Q: What is the target?

A: A DUF4248 domain-containing protein from Parabacteroides, possibly just one domain of it. The binder's site is mostly helical, including target Y15, K36, P37, Q40 and a stretch from K57 to L66, followed by the loop residues G67 and E68.

Q: The target sequence is: MKPTTYSMKELSAMYFPHSSIRSAGVQLKRWFVYNKPLMQALTDAGYYNGQKILTPKQVTLVFDYLGEP

The starting binder, a nanobody numbered sequentially along its chain, is: QVQLVESGGGLVQAGGSLRLSCAASGSTISSYVMGWYRQAPGKERELVAAISSLYGYTYYADSVKGRFTISRDNAKNTVYLQMNSLKPEDTAVYYCAALYLARNLQYWGQGTQVTVSS

Predicted complex (target, then binder):
């Protein structure tokens, strides 16, 4: 597996390319909150509220649960 | 479009086991998060178990952890729920779902009844 990091800002823009930077961030965080399987997996992998840069494991979890943008 | 058909439900004694299957057609399920949901009479539908698309990470509701196992076989385009140590509280209609949230896609099966007698 190729190690890849992304910031929350980068991921938000990838998933919501037609939204403002702020709106995209709010929408992605809302998806995290309402997706119990993803949120549990992220939390088990060390994710915390306010985290700005996701680890390669956390990015893999996001893509694996949401689908690649 | 994905069509999902559940099977394997039935009547079973408490402490027994059942294996549910969810056969998919129309498209492969390899890109989808697959999930099993259940709905008992008078209750809201709840997520029981999920398995992620590429790497197969699993999620279980607290009420079924250690007793239920979700798995997928992409070659057979099928997802399974192995239910062990069944309790009367597990009685419900069980639904299979295929989700691709980034593309706002979700598909649901018709459900299969599981009844656990005491």
């Amino acid at each position: 597996m190729k190690p890849t990091t992304y910031s929350m800002k980068e991921l938000s823009a990838m998933y919501f390319p037609h939204s403002s930077i702020r709106s995209a961030g709010v929408q992605l965080k809302r998806w995290f909150v309402y997706n119990k399987p993803l949120m549990q997996a992220l939390t088990d992998a060390g994710y915390y509220n306010g985290q700005k840069i996701l680890t390669p494991k956390q990015v893999t979890l996001v893509f694996d649960y949401l689908g690649e943008p | 479009q994905v069509q999902l058909v559940e099977s394997g439900g039935g009547l079973v004694q408490a402490g027994g086991s059942l294996r549910l299957s969810c056969a998919a057609s129309g498209s492969t399920i390899s890109s989808y998060v697959m999930g099993w949901y259940r709905q008992a009479p008078g209750k809201e539908r709840e997520l029981v178990a999920a398995i992620s698309s590429l790497y197969g990470y699993t999620y279980y509701a607290d009420s079924v952890k250690g007793r239920f196992t979700i798995s997928r076989d992409n070659a057979k385009n099928t997802v399974y729920l192995q239910m062990n140590s069944l309790k009367p509280e597990d009685t419900a209609v069980y639904y299979c779902a295929a989700l691709y949230l980034a593309r706002n896609l979700q598909y649901w099966g018709q459900g299969t009844q599981v009844t656990v007698s005491s």

What kind of evidence is there?

A: All structures and binding outcomes here are computed, and none is measured.

Q: The first design is Y57H+L101Y. Binder Y57 in CDR2 rests on target K57, L61 and Y65, and L101 in CDR3 on target L66. What is the expected outcome?

A: Binding is likely comparable, so the start remains the running best. H57 gives up target K57 but hydrogen-bonds to the Y65 backbone, while Y101 adds target N35. Gains and losses may cancel.

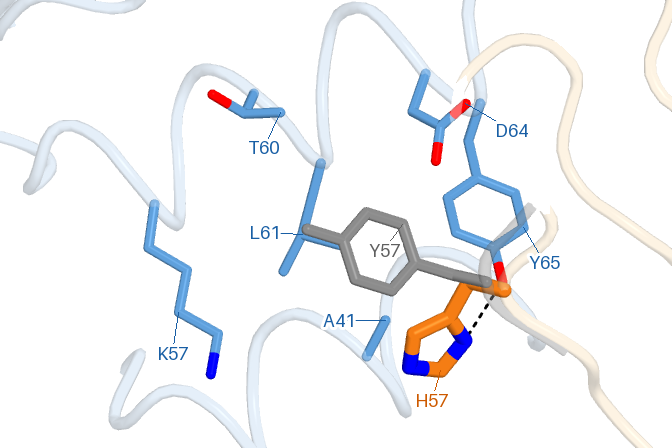
Y57H near target K57, L61 and Y65, with the old side chain gray, the new one orange and target residues blue. Here and below, any dashes link polar atoms that lie close in one sampled model; the text counts only contacts that most of the models share.

Q: In CDR2, binder Y55 lies against target T60 and D64. In CDR3, A102 touches target Y15 and G67 and pairs backbones with L66. What consequence does Y55I+A102W have?

A: Predicted binding becomes much weaker. I55 adds target L61, and W102 reaches W31 and P69, but binder S53 and Y100 each lose a hydrogen bond. The bulky tryptophan may displace the binder, though neither mutation is isolated.

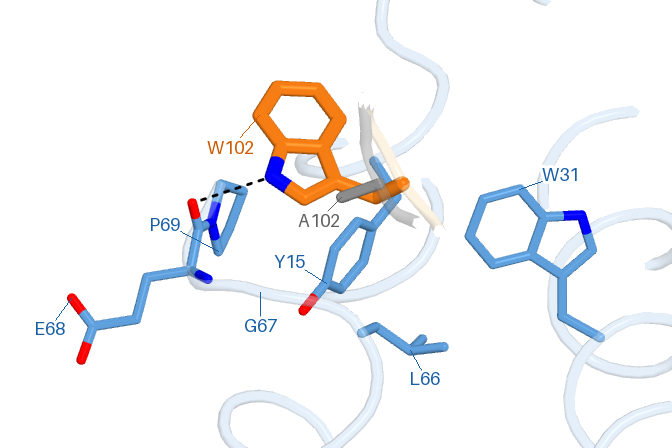
A102W near target Y15, W31, G67 and P69.

Q: Binder S52 in CDR2 hydrogen-bonds to target D64 and sits against Y65. How does S52Y change affinity?

A: It is predicted to lower it sharply. The tyrosine reaches target P37, L38 and A41, but the bond to D64 goes, as does the backbone pairing of binder S53 with D64. The ring probably needs more room than CDR2 has here.

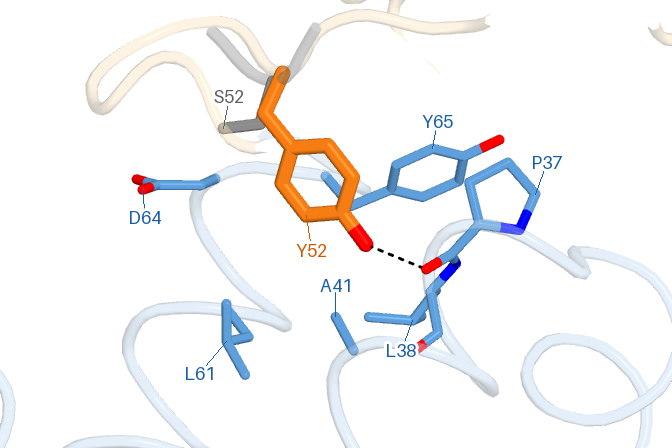
S52Y near target P37, L38, D64 and Y65.

Q: In CDR3, binder Y100 touches target G67 and hydrogen-bonds to the E68 backbone, while R103 only grazes E68. What does Y100V+R103W do?

A: It greatly reduces expected affinity, and the binder cannot be placed reliably. Valine is short and has no hydroxyl, which may matter, but either mutation could be responsible.

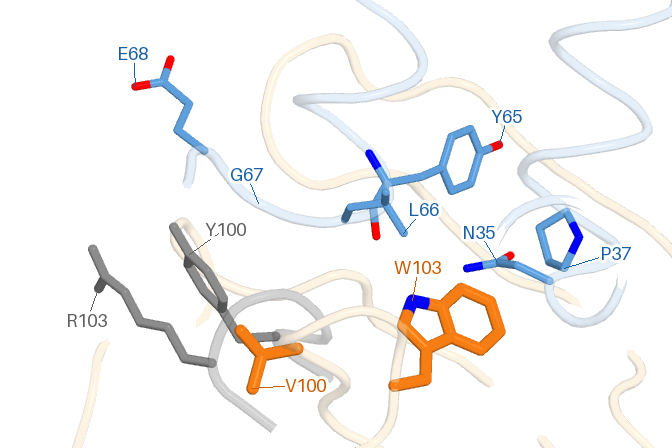
Y100V+R103W, overlaid on the running best's pose, near target L66, G67 and E68.

Q: Does R103F, replacing that same lightly engaged arginine, leave binding unchanged?

A: Yes, roughly, in the prediction, and it is not kept. The phenylalanine meets target P69, but this position seems peripheral.

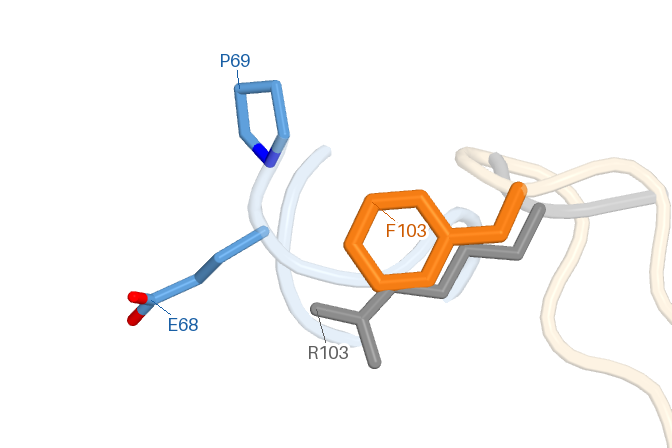
R103F near target E68 and P69.

Q: Binder Y59 in CDR2 covers target K36, P37 and Q40. How is Y59N expected to compare with the running best?

A: Binding is likely to be severely impaired, with no dependable pose. A small amide presumably cannot replace a broad ring lying across proline and its neighbours.

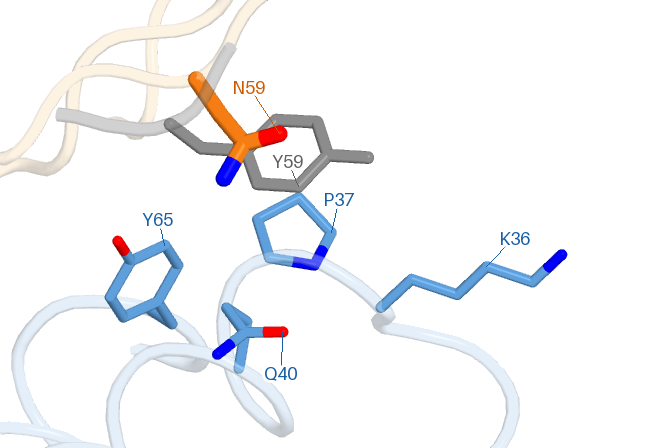
Y59N near target K36, P37 and Q40.

Q: What follows from Y100S, which replaces the binder tyrosine touching target G67 and E68?

A: Modelled binding becomes weaker. Serine merely brushes target L66, and a new contact between binder L101 and target W31 does not compensate. Its hydroxyl is probably too close to the main chain to reach E68.

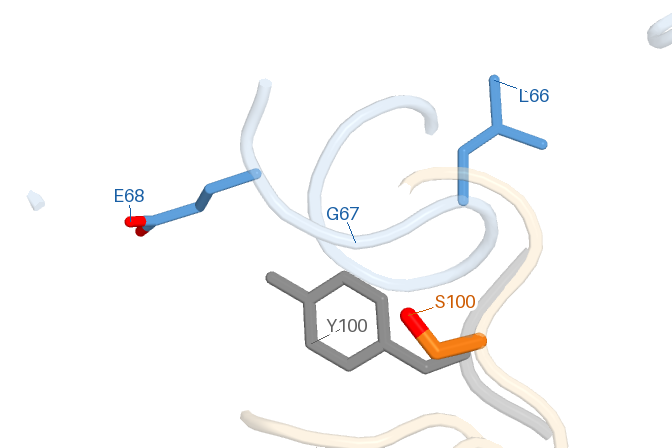
Y100S near target L66, G67 and E68.

Q: How does S52M, at the binder serine bonded to target D64, change affinity?

A: It probably lowers it. Methionine lies against target L61, D64 and Y65, but the hydrogen bond goes, and binder S53 again loses its backbone pairing. Both larger replacements suggest that a small hydrogen-bond donor fits best.

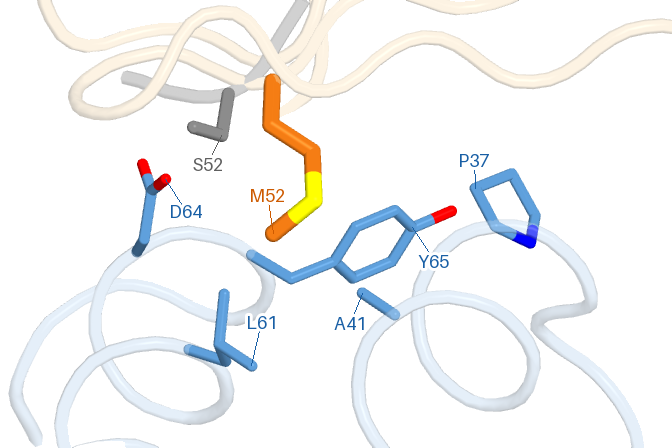
S52M near target L61, D64 and Y65.

Q: Binder L54 in CDR2 holds target D64 only through its backbone. What does L54R do to affinity?

A: It raises predicted affinity, and this design becomes the running best. Arginine keeps the same backbone bond, so the contacts do not explain the gain. A positive charge may suit the acidic target residues D64 and E68.

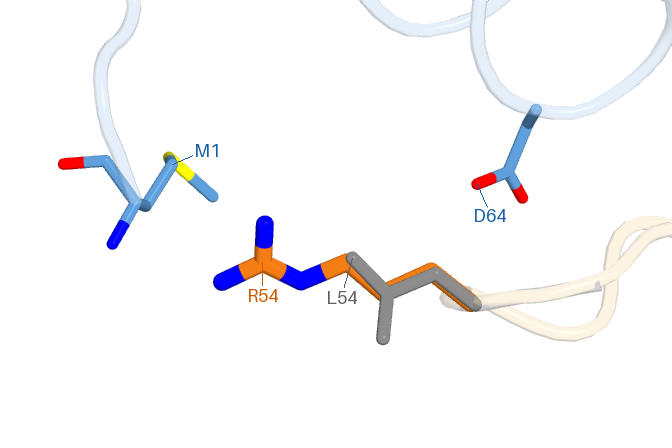
L54R near target M1 and D64.

Q: With R54 carried forward, does Y59H, at the binder ring over target K36, P37 and Q40, leave binding unchanged?

A: No, computed binding goes down, even though binder R54 forms a salt bridge with target E68. Histidine keeps target P37 and Q40 but misses K36. It suffers less than asparagine, suggesting that ring coverage matters.

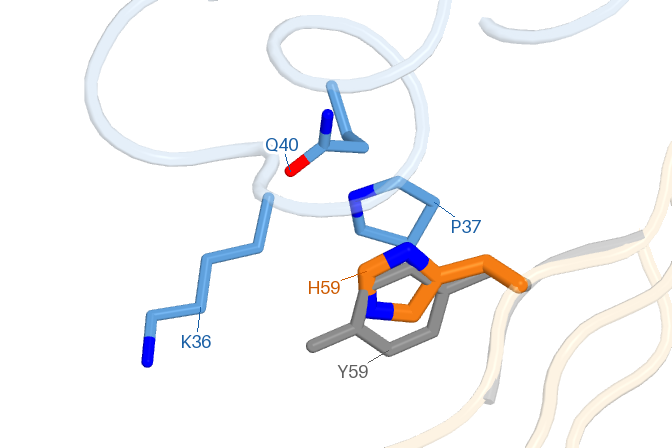
Y59H near target K36, P37 and Q40.

Q: Binder Y55 touches target T60 and D64 and bonds to D64 through its backbone. What is expected of Y55E?

A: Binding is likely similar, so the running best stands. Glutamate loses target T60 but keeps the backbone bond, which may matter more than the side chain.

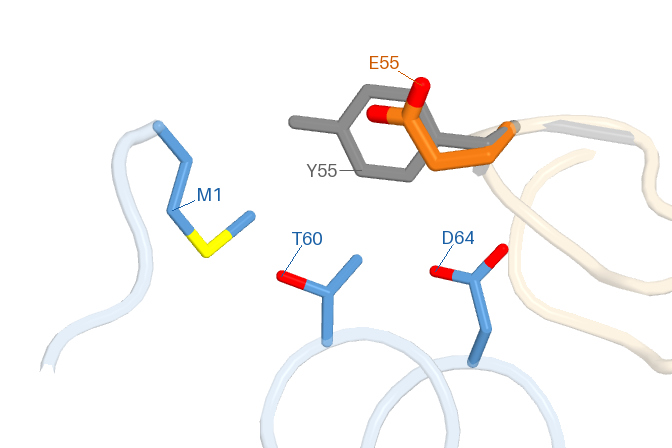
Y55E near target T60 and D64.

Q: Binder V33 in CDR1 leans on target Y65. What consequence does V33N have?

A: Predicted binding becomes far weaker. Asparagine gains a hydrogen bond to the target Y65 backbone, but binder S52, S53 and Y57 all lose contacts. A polar group here may unsettle neighbouring CDR2.

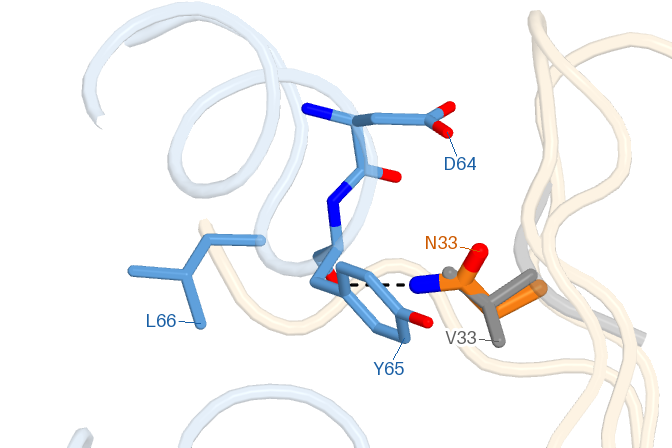
V33N near target D64, Y65 and L66.

Q: Binder Y57 sits on target K57, L61 and Y65, and A102 on Y15 and G67. How does Y57E+A102W change affinity?

A: It probably lowers it greatly, and no credible pose emerges. Both designs containing W102 fare badly, but putting a charge against target L61 and Y65 could also be costly.

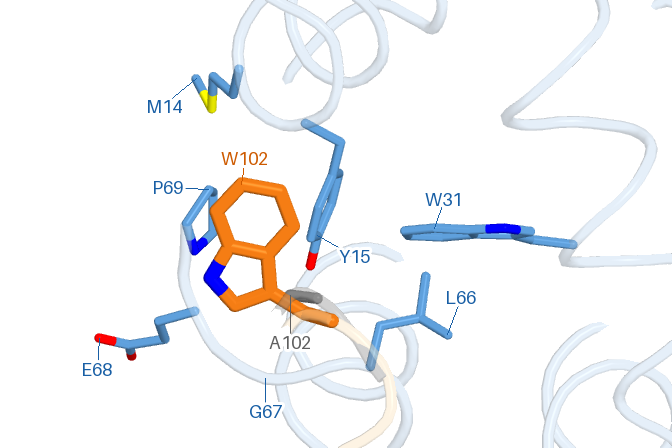
A102W near target Y15, W31 and G67.

Q: What does V33A+S52Y do, given that both original binder residues touch target Y65 and S52 bonds to D64?

A: It strongly reduces modelled affinity. A33 hardly reaches the target, Y52 lies against D64 and Y65 without the serine's bond, and binder S53 loses backbone bonds to D64. Shrinking a neighbour apparently does not make tyrosine fit.

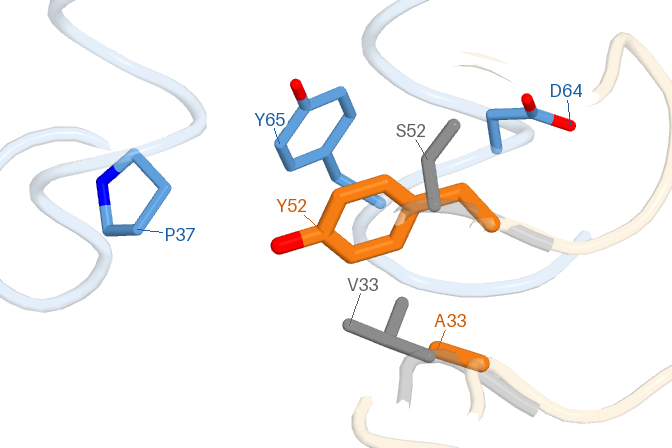
V33A+S52Y near target P37, D64 and Y65.

Q: Does V33H+Y100L, replacing the binder's contacts with target Y65 and with G67 and E68, leave binding unchanged?

A: No, predicted binding drops steeply. H33 adds target P37, while L100 only skims L66 and G67 and loses the E68 bond. Both positions seem sensitive, so the blame cannot be divided.

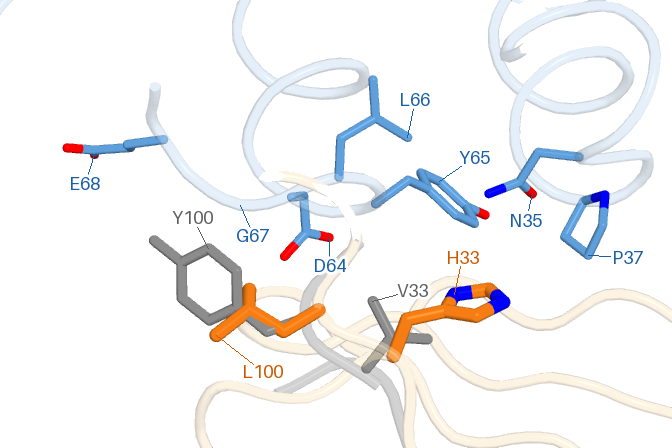
V33H+Y100L near target P37, Y65, G67 and E68.

Q: What is the expected outcome of Y100W, another ring where the binder meets target G67 and E68?

A: Binding is likely impaired. Tryptophan keeps target G67 but loses the bond to the E68 backbone. Together with serine, this suggests the position needs both tyrosine's reach and its hydroxyl.

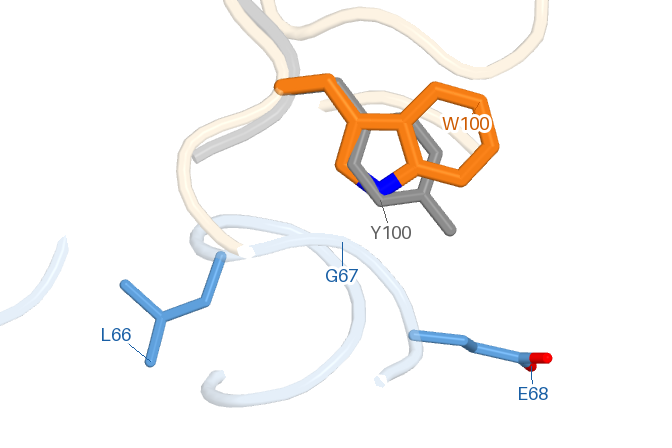
Y100W near target L66, G67 and E68.

Q: In CDR2, binder S53 hydrogen-bonds to the backbone of target D64, and Y55 touches T60 and D64. What consequence does S53I+Y55Q have?

A: Predicted binding becomes stronger, making this the running best. I53 gives up a hydrogen bond but keeps the backbone pairing and rests against target D64, while Q55 retains tyrosine's contacts. Binder R54 trades its D64 bond for a salt bridge with target E68, though that bridge also appears in poorer designs. Closer packing may help, but neither mutation can be credited alone.

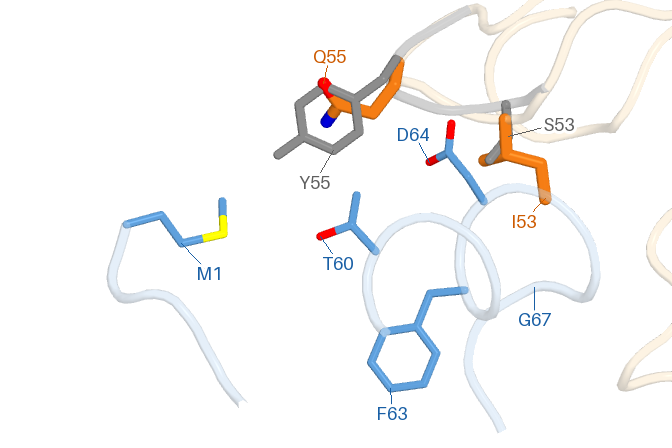
S53I+Y55Q near target T60, F63 and D64.

Q: Which design is best overall?

A: S53I+L54R+Y55Q, which has a confidently modelled interface and is predicted to bind better than the start. Its sequence is: QVQLVESGGGLVQAGGSLRLSCAASGSTISSYVMGWYRQAPGKERELVAAISIRQGYTYYADSVKGRFTISRDNAKNTVYLQMNSLKPEDTAVYYCAALYLARNLQYWGQGTQVTVSS

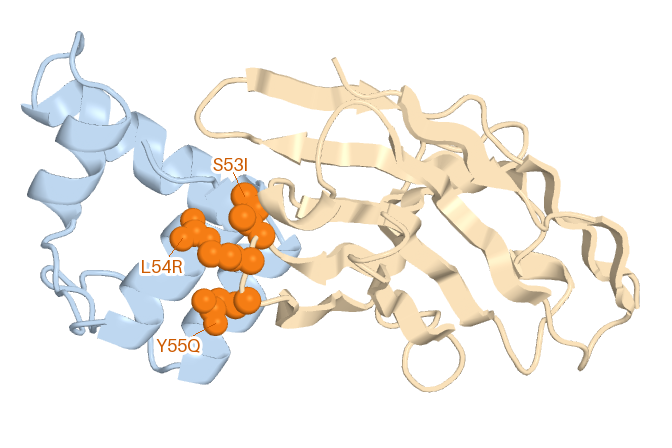
The whole final complex, with the target pale blue, the binder pale orange and side chains that differ from the start as orange spheres.

Q: What does this target want from a binder?

A: The predictions favor a CDR2 that grips target D64 through a small donor at binder position 52 and backbone bonds from 53 and 55. They favor compact, nonpolar V33 against target Y65, a ring at 57 over L61 and Y65, Y59 across K36, P37 and Q40, and Y100 reaching the E68 backbone. Binder A102, paired with the target L66 backbone, is probably best kept small.

There is more freedom at binder positions 55 and 103, and the predicted gains come from arginine at 54 and the I53 and Q55 pair. The predictions argue against bulk at 52, polar groups at 33, and replacing Y59 or Y100. Extra contacts seem a poor trade when they disturb the hydrogen bonds around target D64.